# A minibinder on the helical face of bacteriohemerythrin

Our target was bacteriohemerythrin from a Rhodospirillales bacterium, a member of a family of non-heme di-iron proteins. The site lay across its helices, where glutamates were interspersed with leucines and alanines.

The target sequence: MALMTWKDAFKCGNPSVDHEHEVLINLINEMHGKAGADCSPDGAEDVIKQYLGEIHALIEAHFALEEKIMRGIGFKGYAAHKEDHEKLLDEIRDIMESVTEDSWEDYEKDLAKSMSRWFGVHFATYDRDFHSAHSG

The starting binder, 63 residues long: MSEALRELKSYFKKALENSSKISKIQKEVYSDKIDYYVERFGKRGGKEAIEFLTRIFKRLFGL

Folding the sequences together gives this model.
């Protein structure tokens, strides 16, 4: 069972950005499947922390791509987007730091909430503001 | 920087340069991220850092 389903709504029309969105969603679903299949609680915390670290790093690289594009076209919404990018990164770091022997099972709910919030706001805002800047 | 980290950096920089699936702007961003992550996580050292960086770069580059 997938934690996040790839949707056309996640496509912005830039092939490089769209590819990275798909990679990120696939990684989130891979973590969900691995954590669900782990029969040993001793190993689950470490597996989850490893995946959350990878997700954080991939999101960081993805945001660097988006921010470079926004700067290159003089996107007026850049500062607001960068602020929300930093918010998501902080949220994921907080989730990663909250994973313990006692709380590792709750990470998926918080992650799904943060990712869904970010994808929903980011895609809607990015597509609308990007088209507005170009159509002018 | 350890010799293992230097080899990792060189390997992924070459893989990035040779990729036909990654756009020019992605190559620029990922090249900077290779430098950044090797520096950031390489100072902590150890086999765990090498394994972590390898997984990240493989995912980014579609390897």
């Amino acid at each position: 069972m997938a934690l996040m389903t790839w949707k056309d709504a996640f496509k912005c029309g830039n092939p490089s950005v769209d590819h990275e969105h798909e990679v990120l969603i696939n990684l989130i679903n891979e973590m969900h499947g691995k954590a669900g299949a782990d029969c040993s609680p001793d190993g689950a915390e470490d597996v989850i922390k490893q995946y959350l670290g990878e997700i954080h790093a991939l999101i960081e690289a993805h945001f660097a791509l988006e921010e470079k594009i926004m700067r290159g076209i003089g996107f007026k919404g850049y500062a607001a987007h960068k602020e929300d990018h930093e918010k998501l990164l902080d949220e994921i770091r907080d989730i990663m730091e909250s994973v313990t022997e006692d709380s590792w099972e709750d990470y998926e709910k918080d992650l799904a909430k943060s990712m869904s919030r970010w994808f929903g706001v980011h895609f809607a805002t990015y597509d609308r503001d990007f088209h507005s800047a170009h159509s002018g | 920087m350890s010799e293992a980290l230097r080899e990792l950096k060189s390997y992924f920089k070459k893989a990035l340069e040779n990729s036909s699936k990654i756009s020019k702007i992605q190559k620029e961003v990922y090249s900077d991220k290779i430098d950044y992550y090797v520096e950031r996580f390489g100072k902590r050292g150890g086999k765990e850092a090498i394994e972590f960086l390898t997984r990240i770069f493989k995912r980014l580059f579609g390897l």

Every structure and outcome here was computed by a prediction model rather than measured, so real binding may differ.

The binder began with two helices against the target. Its helix 2 ran past the target's Lys68, Leu65, Glu20 and Glu60, while helix 3 faced the target's Glu54, Leu58, Leu27 and Glu30. Each mutant was made from the best design so far, which we'll call the parent, and replaced it only by ranking higher.

## Along helices 2 and 3

We begin with the binder edit Glu28→Gln, which ranked about level with the parent. The glutamate had formed a salt bridge with the target's Lys68. Glutamine still rested against that lysine but had no charge to offer, which suggested that this ion pair contributed little.

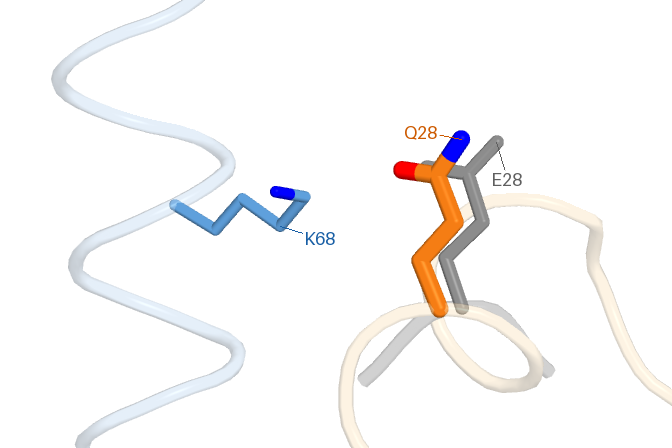
Glu28→Gln beside the target's Lys68, with the old side chain in gray, the new one in orange and the target residue in blue. Dashes in these pictures mark polar contacts in a single prediction; the text follows the consensus of the predictions, so the two can differ.

Val29→Arg + Arg55→Tyr was strongly disfavored by the calculation. In the parent, Val29 nestled against the target's Ala64, Leu65 and Lys68, and Arg55 paired with the target's Glu54. The mutant could not be placed reliably. A bulky charge in a largely nonpolar patch and a missing salt bridge were both plausible causes, but their effects could not be separated.

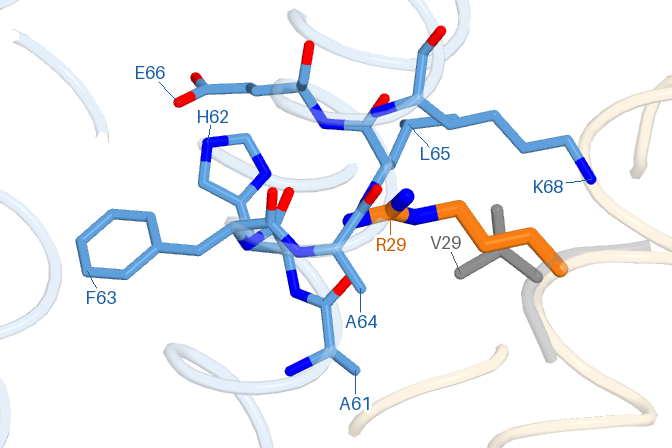
Val29→Arg, overlaid on the parent's pose, near the target's Ala61, Ala64, Leu65 and Lys68.

Tyr37→Glu was predicted to be tolerated. This helix 2 tyrosine had lain against the target's Ala57 and Glu60, hydrogen bonding to Glu60 and to the Ala57 backbone. Glutamate gave up those contacts and put a like charge near Glu60. However, the binder's Lys33 picked up both polar partners, which may have compensated.

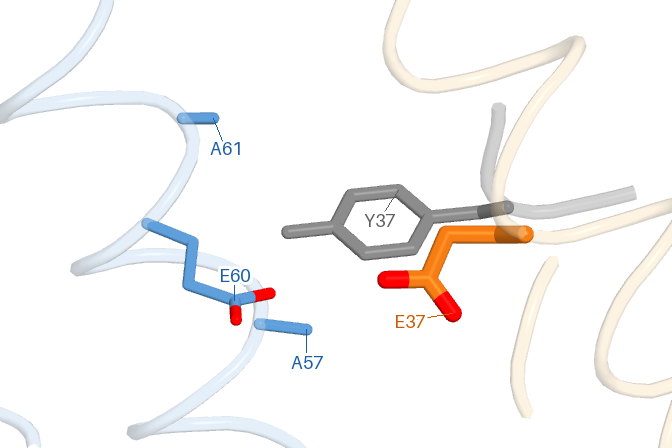
Tyr37→Glu with the target's Ala57, Glu60 and Ala61.

On helix 3, Phe52→Tyr left the ranking essentially unchanged. Phenylalanine had covered the target's Gly53 and Glu54, whereas tyrosine found no lasting contact. Apparently the interface did not depend much on that ring's packing.

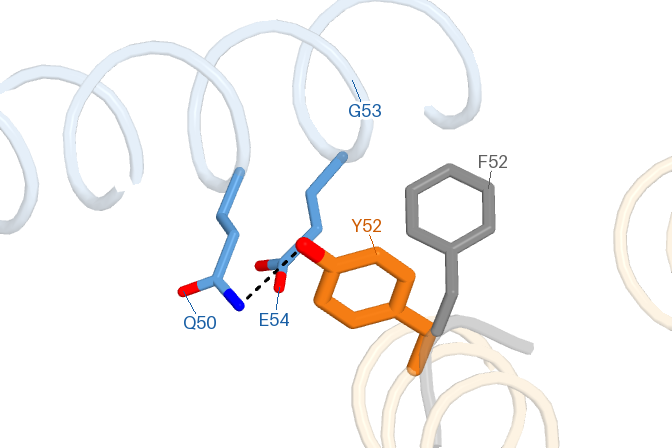
Phe52→Tyr near the target's Gln50, Gly53 and Glu54.

## Basic side chains facing the target's glutamates

The mutant Arg55→Asp ranked lower than the parent. Arginine had touched the target's Gln50 and formed a salt bridge with Glu54; with aspartate, no dependable binding arrangement emerged. A short acid facing a glutamate probably turned attraction into repulsion.

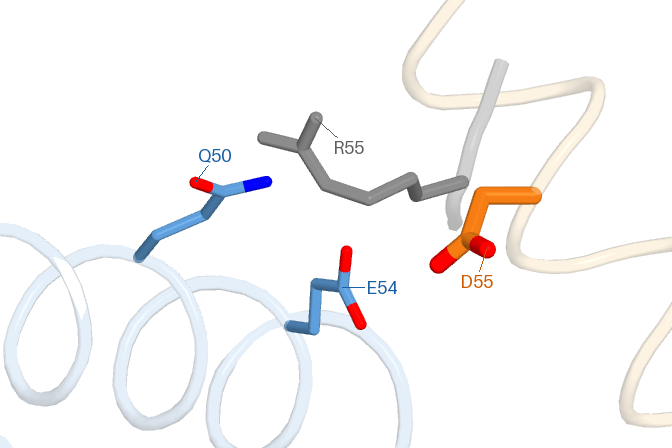
Arg55→Asp with the target's Gln50 and Glu54.

One turn along helix 3, Arg59→Val was predicted to weaken binding. This arginine had done two jobs, lying against the target's Leu27 and pairing with both Glu30 and Glu54. The mutant's placement was uncertain, but a short, neutral valine could have supplied neither salt bridge.

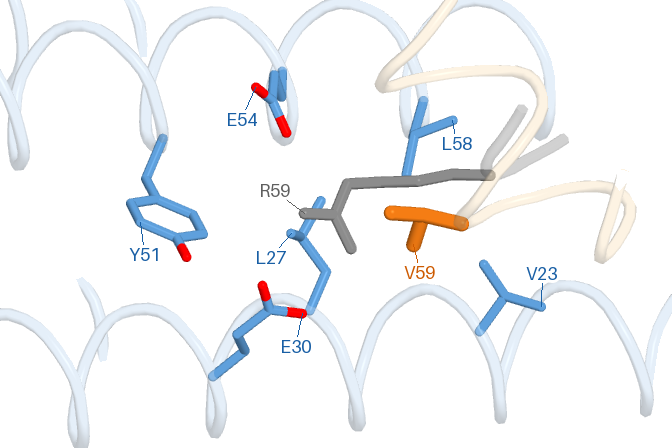
Arg59→Val, overlaid on the parent's pose, among the target's Leu27, Glu30, Glu54 and Leu58.

Back on helix 2, the calculation was indifferent to Arg40→Gln. The arginine had paired with the target's Glu60 while also sitting close to the target's Arg93, and glutamine kept no persistent contact. Losing an attraction and a repulsion together may have evened out.

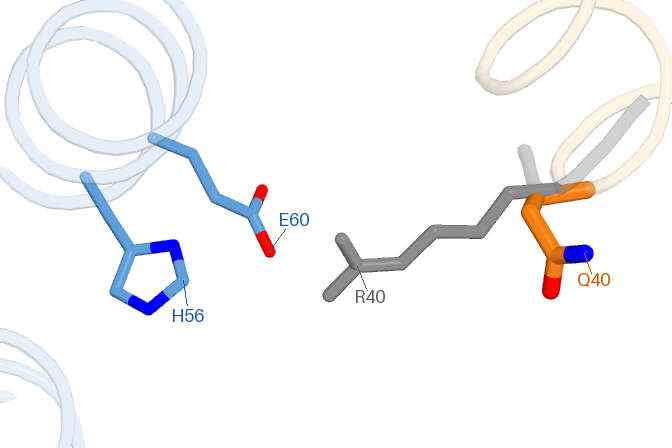
Arg40→Gln near the target's His56 and Glu60.

Arg55→Tyr + Arg59→Val ranked far lower. It removed both of the binder's salt bridges to the target's Glu54, along with the one to Glu30, and the model could not settle on a complex. Since the drop exceeded that for Arg59→Val alone, the edit at position 55 appeared to add its own cost.

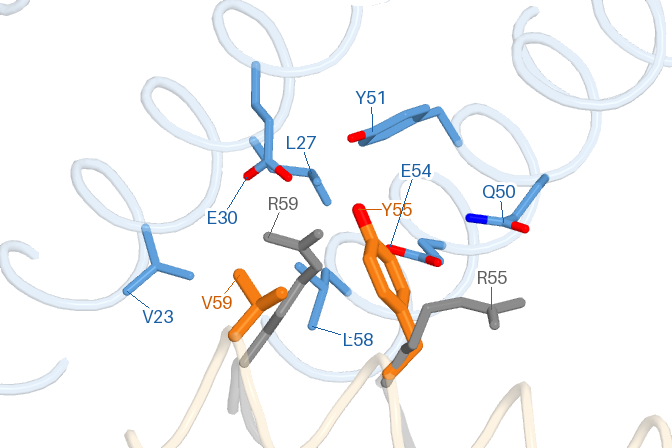
Arg55→Tyr + Arg59→Val, overlaid on the parent's pose, with the target's Leu27, Glu30, Gln50 and Glu54.

With Lys33→Gln, the ranking stayed about where it was. The helix 2 lysine had leaned on the target's Ala61, and glutamine did the same. In this parent, the position seemed to need no positive charge.

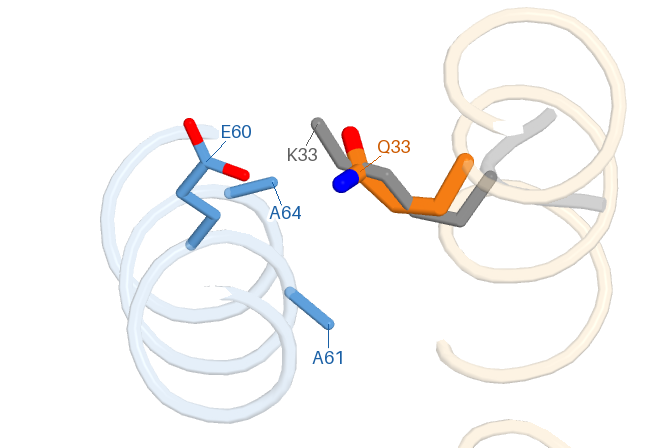
Lys33→Gln beside the target's Glu60, Ala61 and Ala64.

## Polar contacts across both helices

Gln26→Asn + Arg59→Ile was predicted to be severely damaging. On helix 2, Gln26 had hydrogen bonded to the target's Ser16 and Glu20, and asparagine, one carbon shorter, may have fallen short of them. Isoleucine could not reproduce the salt bridges of the binder's Arg59. Neither edit was tried alone, and there was no trustworthy structure to check these explanations against.

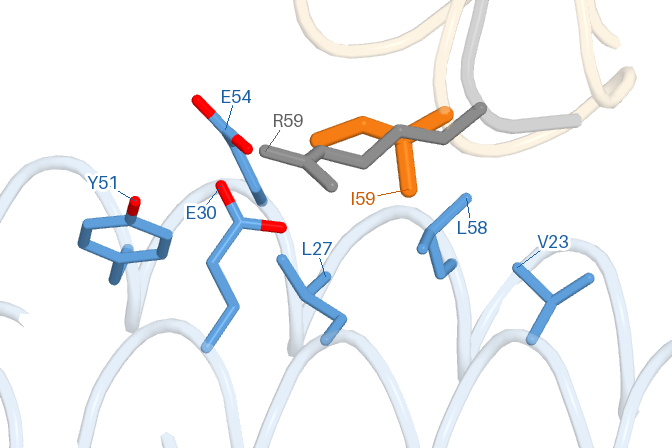
Arg59→Ile, overlaid on the parent's pose, with the target's Leu27, Glu30, Glu54 and Leu58.

Tyr37→Leu was neither favored nor disfavored. Leucine kept none of the tyrosine's contacts with the target's Ala57 and Glu60, and the binder's Lys33 also came away from the target's Ala61. The contacts did not explain why these losses were tolerated.

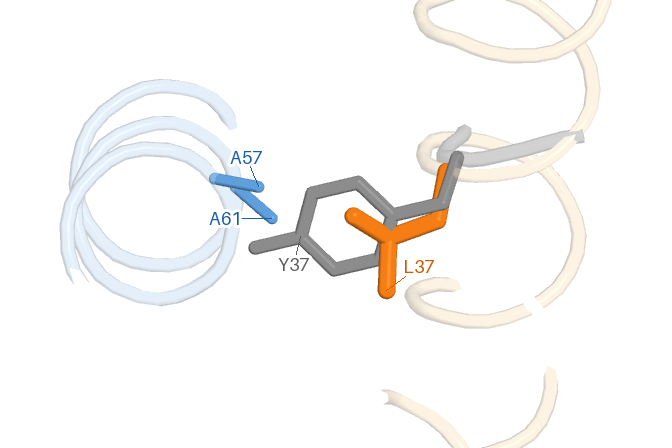
Tyr37→Leu near the target's Ala57 and Ala61, with the parent overlaid on the mutant's pose.

The calculation disfavored Arg59→Tyr. Tyrosine still reached the target's Leu27 and hydrogen bonded to Glu30, but both of the arginine's salt bridges were gone. Elsewhere, the binder's Lys58 paired with Glu30 and its Phe41 met the target's Ala57, while its Gln26 left the target's Ser16 and its Arg55 lost packing against Glu54. The new contacts apparently could not replace one positive side chain spanning two acids.

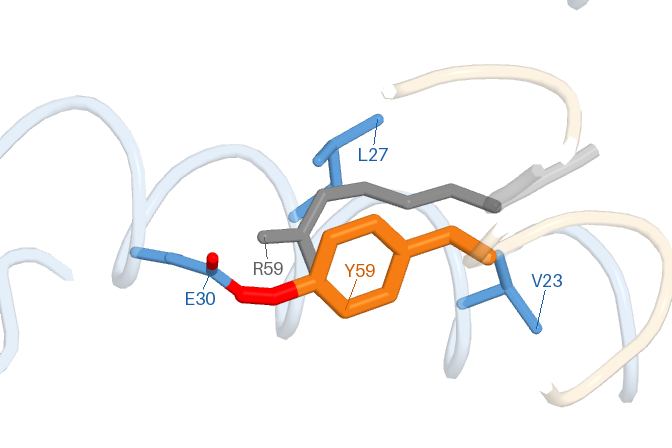
Arg59→Tyr with the target's Val23, Leu27 and Glu30, the parent overlaid on the mutant's pose.

Weaker binding was predicted for Gln26→Ile + Arg40→Tyr, and its position on the target was unresolved. An isoleucine side chain could not hydrogen bond to the target's Ser16 or Glu20, nor could tyrosine form a salt bridge with Glu60. The earlier tolerance of Arg40→Gln pointed toward position 26, although a bulky ring at position 40 could have had its own cost.

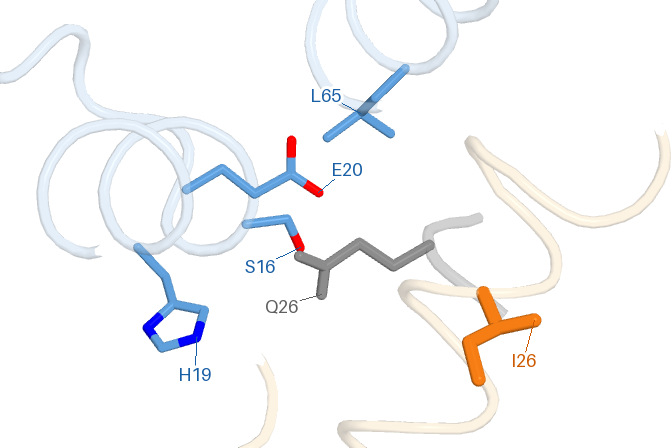
Gln26→Ile, overlaid on the parent's pose, near the target's Ser16, His19, Glu20 and Leu65.

## The middle of the site, from the target's Glu54 to Glu60

Ile56→Val ranked higher and replaced the starting design as the parent. On helix 3, isoleucine had touched only the target's Glu54, whereas valine also met Ala57 and Leu58. Elsewhere, the binder's Tyr30 lost its packing against the target's Glu20. Notice that the smaller side chain touched more of the target, perhaps because removing one carbon let the helices fit more closely.

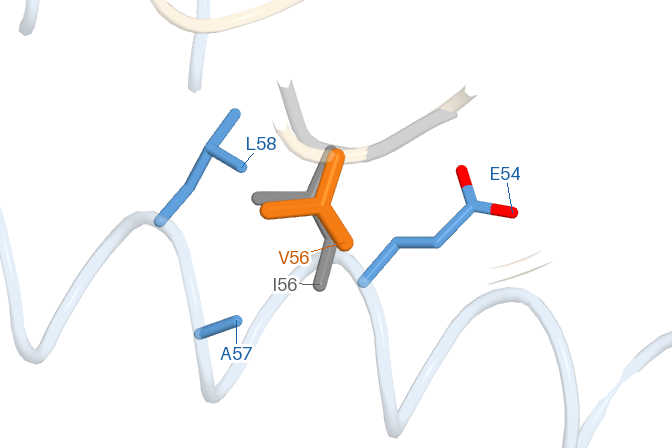
Ile56→Val with the target's Glu54, Ala57 and Leu58.

Tyr36→Gln was predicted to be advantageous, and it was carried forward with Val56. The helix 2 tyrosine had only grazed the target's Glu60, and glutamine made no sustained contact, but its neighbors rearranged. The binder's Lys33 gained a salt bridge to Glu60. Its Tyr37 exchanged a hydrogen bond to that glutamate for packing against it, and bonded to the backbone of the target's Ala61. The benefit was therefore probably indirect.

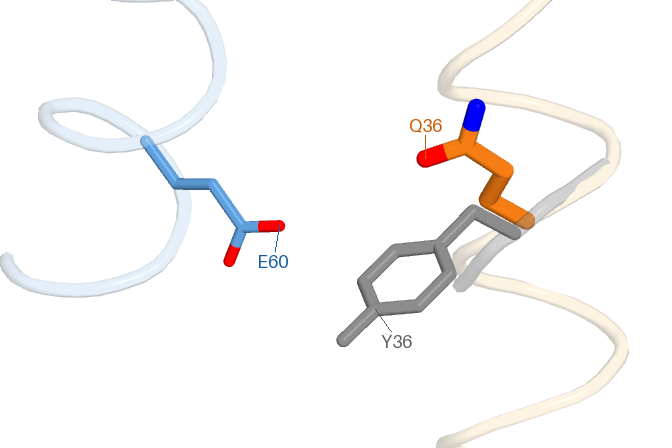
Tyr36→Gln beside the target's Glu60.

## The flanks, near the target's Glu30 and Glu20

Arg59→Glu was predicted to weaken binding greatly. In this parent, arginine lay against the target's Leu27 and Leu58 and bridged Glu30 and Glu54; glutamate retained only Leu27. The whole binder shifted, with its Arg40 and Phe41 replacing its Phe52 at the target's Gly53. Repulsion from the two target acids was a likely cause, consistent with the losses seen for neutral replacements.

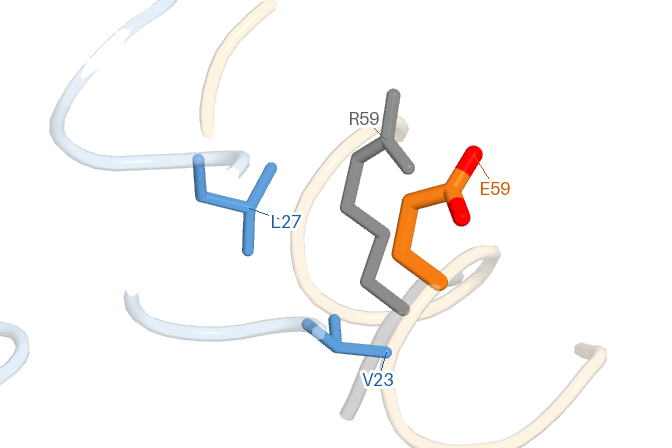
Arg59→Glu near the target's Val23 and Leu27, with the parent overlaid on the mutant's pose.

Gln26→Arg + Gly46→Glu was favored by the calculation, and both edits were kept. Where glutamine had hydrogen bonded to the target's Ser16 and Glu20, arginine formed a salt bridge with Glu20, stayed against Leu65 and reached the backbone of Gly136 with a hydrogen bond. The binder's Tyr37 lost its bond to the target's Ala61. Position 46, in helix 3, had no regular target contact before or after, although glutamate generally suits a helix better than glycine. Either edit, or both, could have supplied the gain.

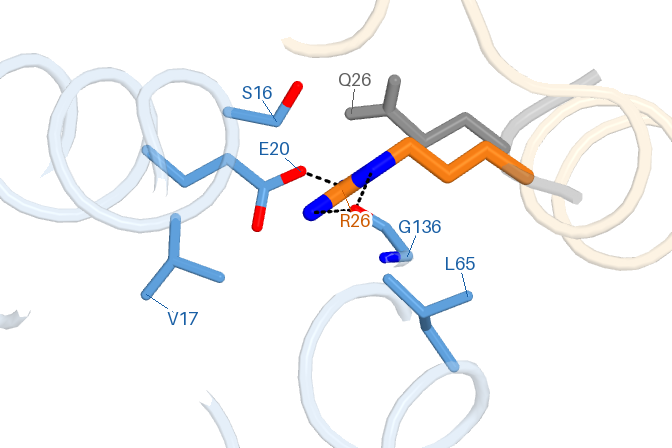
Gln26→Arg with the target's Ser16, Val17, Glu20, Leu65 and Gly136.

## The whole interface

The best design overall carried Gln26→Arg + Tyr36→Gln + Gly46→Glu + Ile56→Val. It ranked far higher than the start, and its interface was predicted with confidence.

Its sequence: MSEALRELKSYFKKALENSSKISKIRKEVYSDKIDQYVERFGKRGEKEAIEFLTRVFKRLFGL

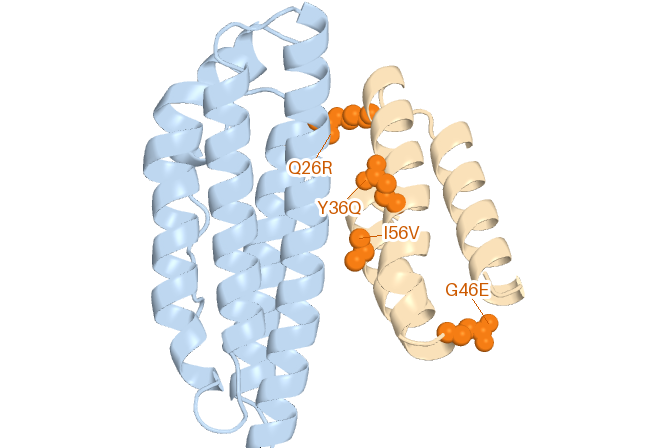
The final complex, with the target in pale blue, the binder in pale orange and the side chains that differ from the start as orange spheres.

So what did this target want from a binder? Most clearly, the predictions favored long, positive side chains on helix 3, with Arg59 spanning the target's Glu30 and Glu54 and Arg55 also engaging Glu54. On helix 2, Arg26 facing the target's Glu20 fitted the same pattern, though it was tested only together with the binder's Glu46.

Between those charges, the favored design used compact nonpolar packing. Valine was preferred to isoleucine at binder position 56. The binder's Ile25 and Val29 covered the target's Leu65, and its Leu60 met Leu58, although none of those three binder positions was edited alone. At position 36, on the fringe, glutamine was preferred to tyrosine.

Binder positions 28, 33, 37, 40 and 52 accepted the single edits tried, so a visible salt bridge or hydrogen bond was not always an important one. What the predictions argued against was making position 55 or 59 acidic, or removing the charge at 59, especially together with that at 55. More tentatively, since the evidence came from paired edits, they also discouraged a bulky charge at position 29 and a shorter or nonpolar side chain at position 26.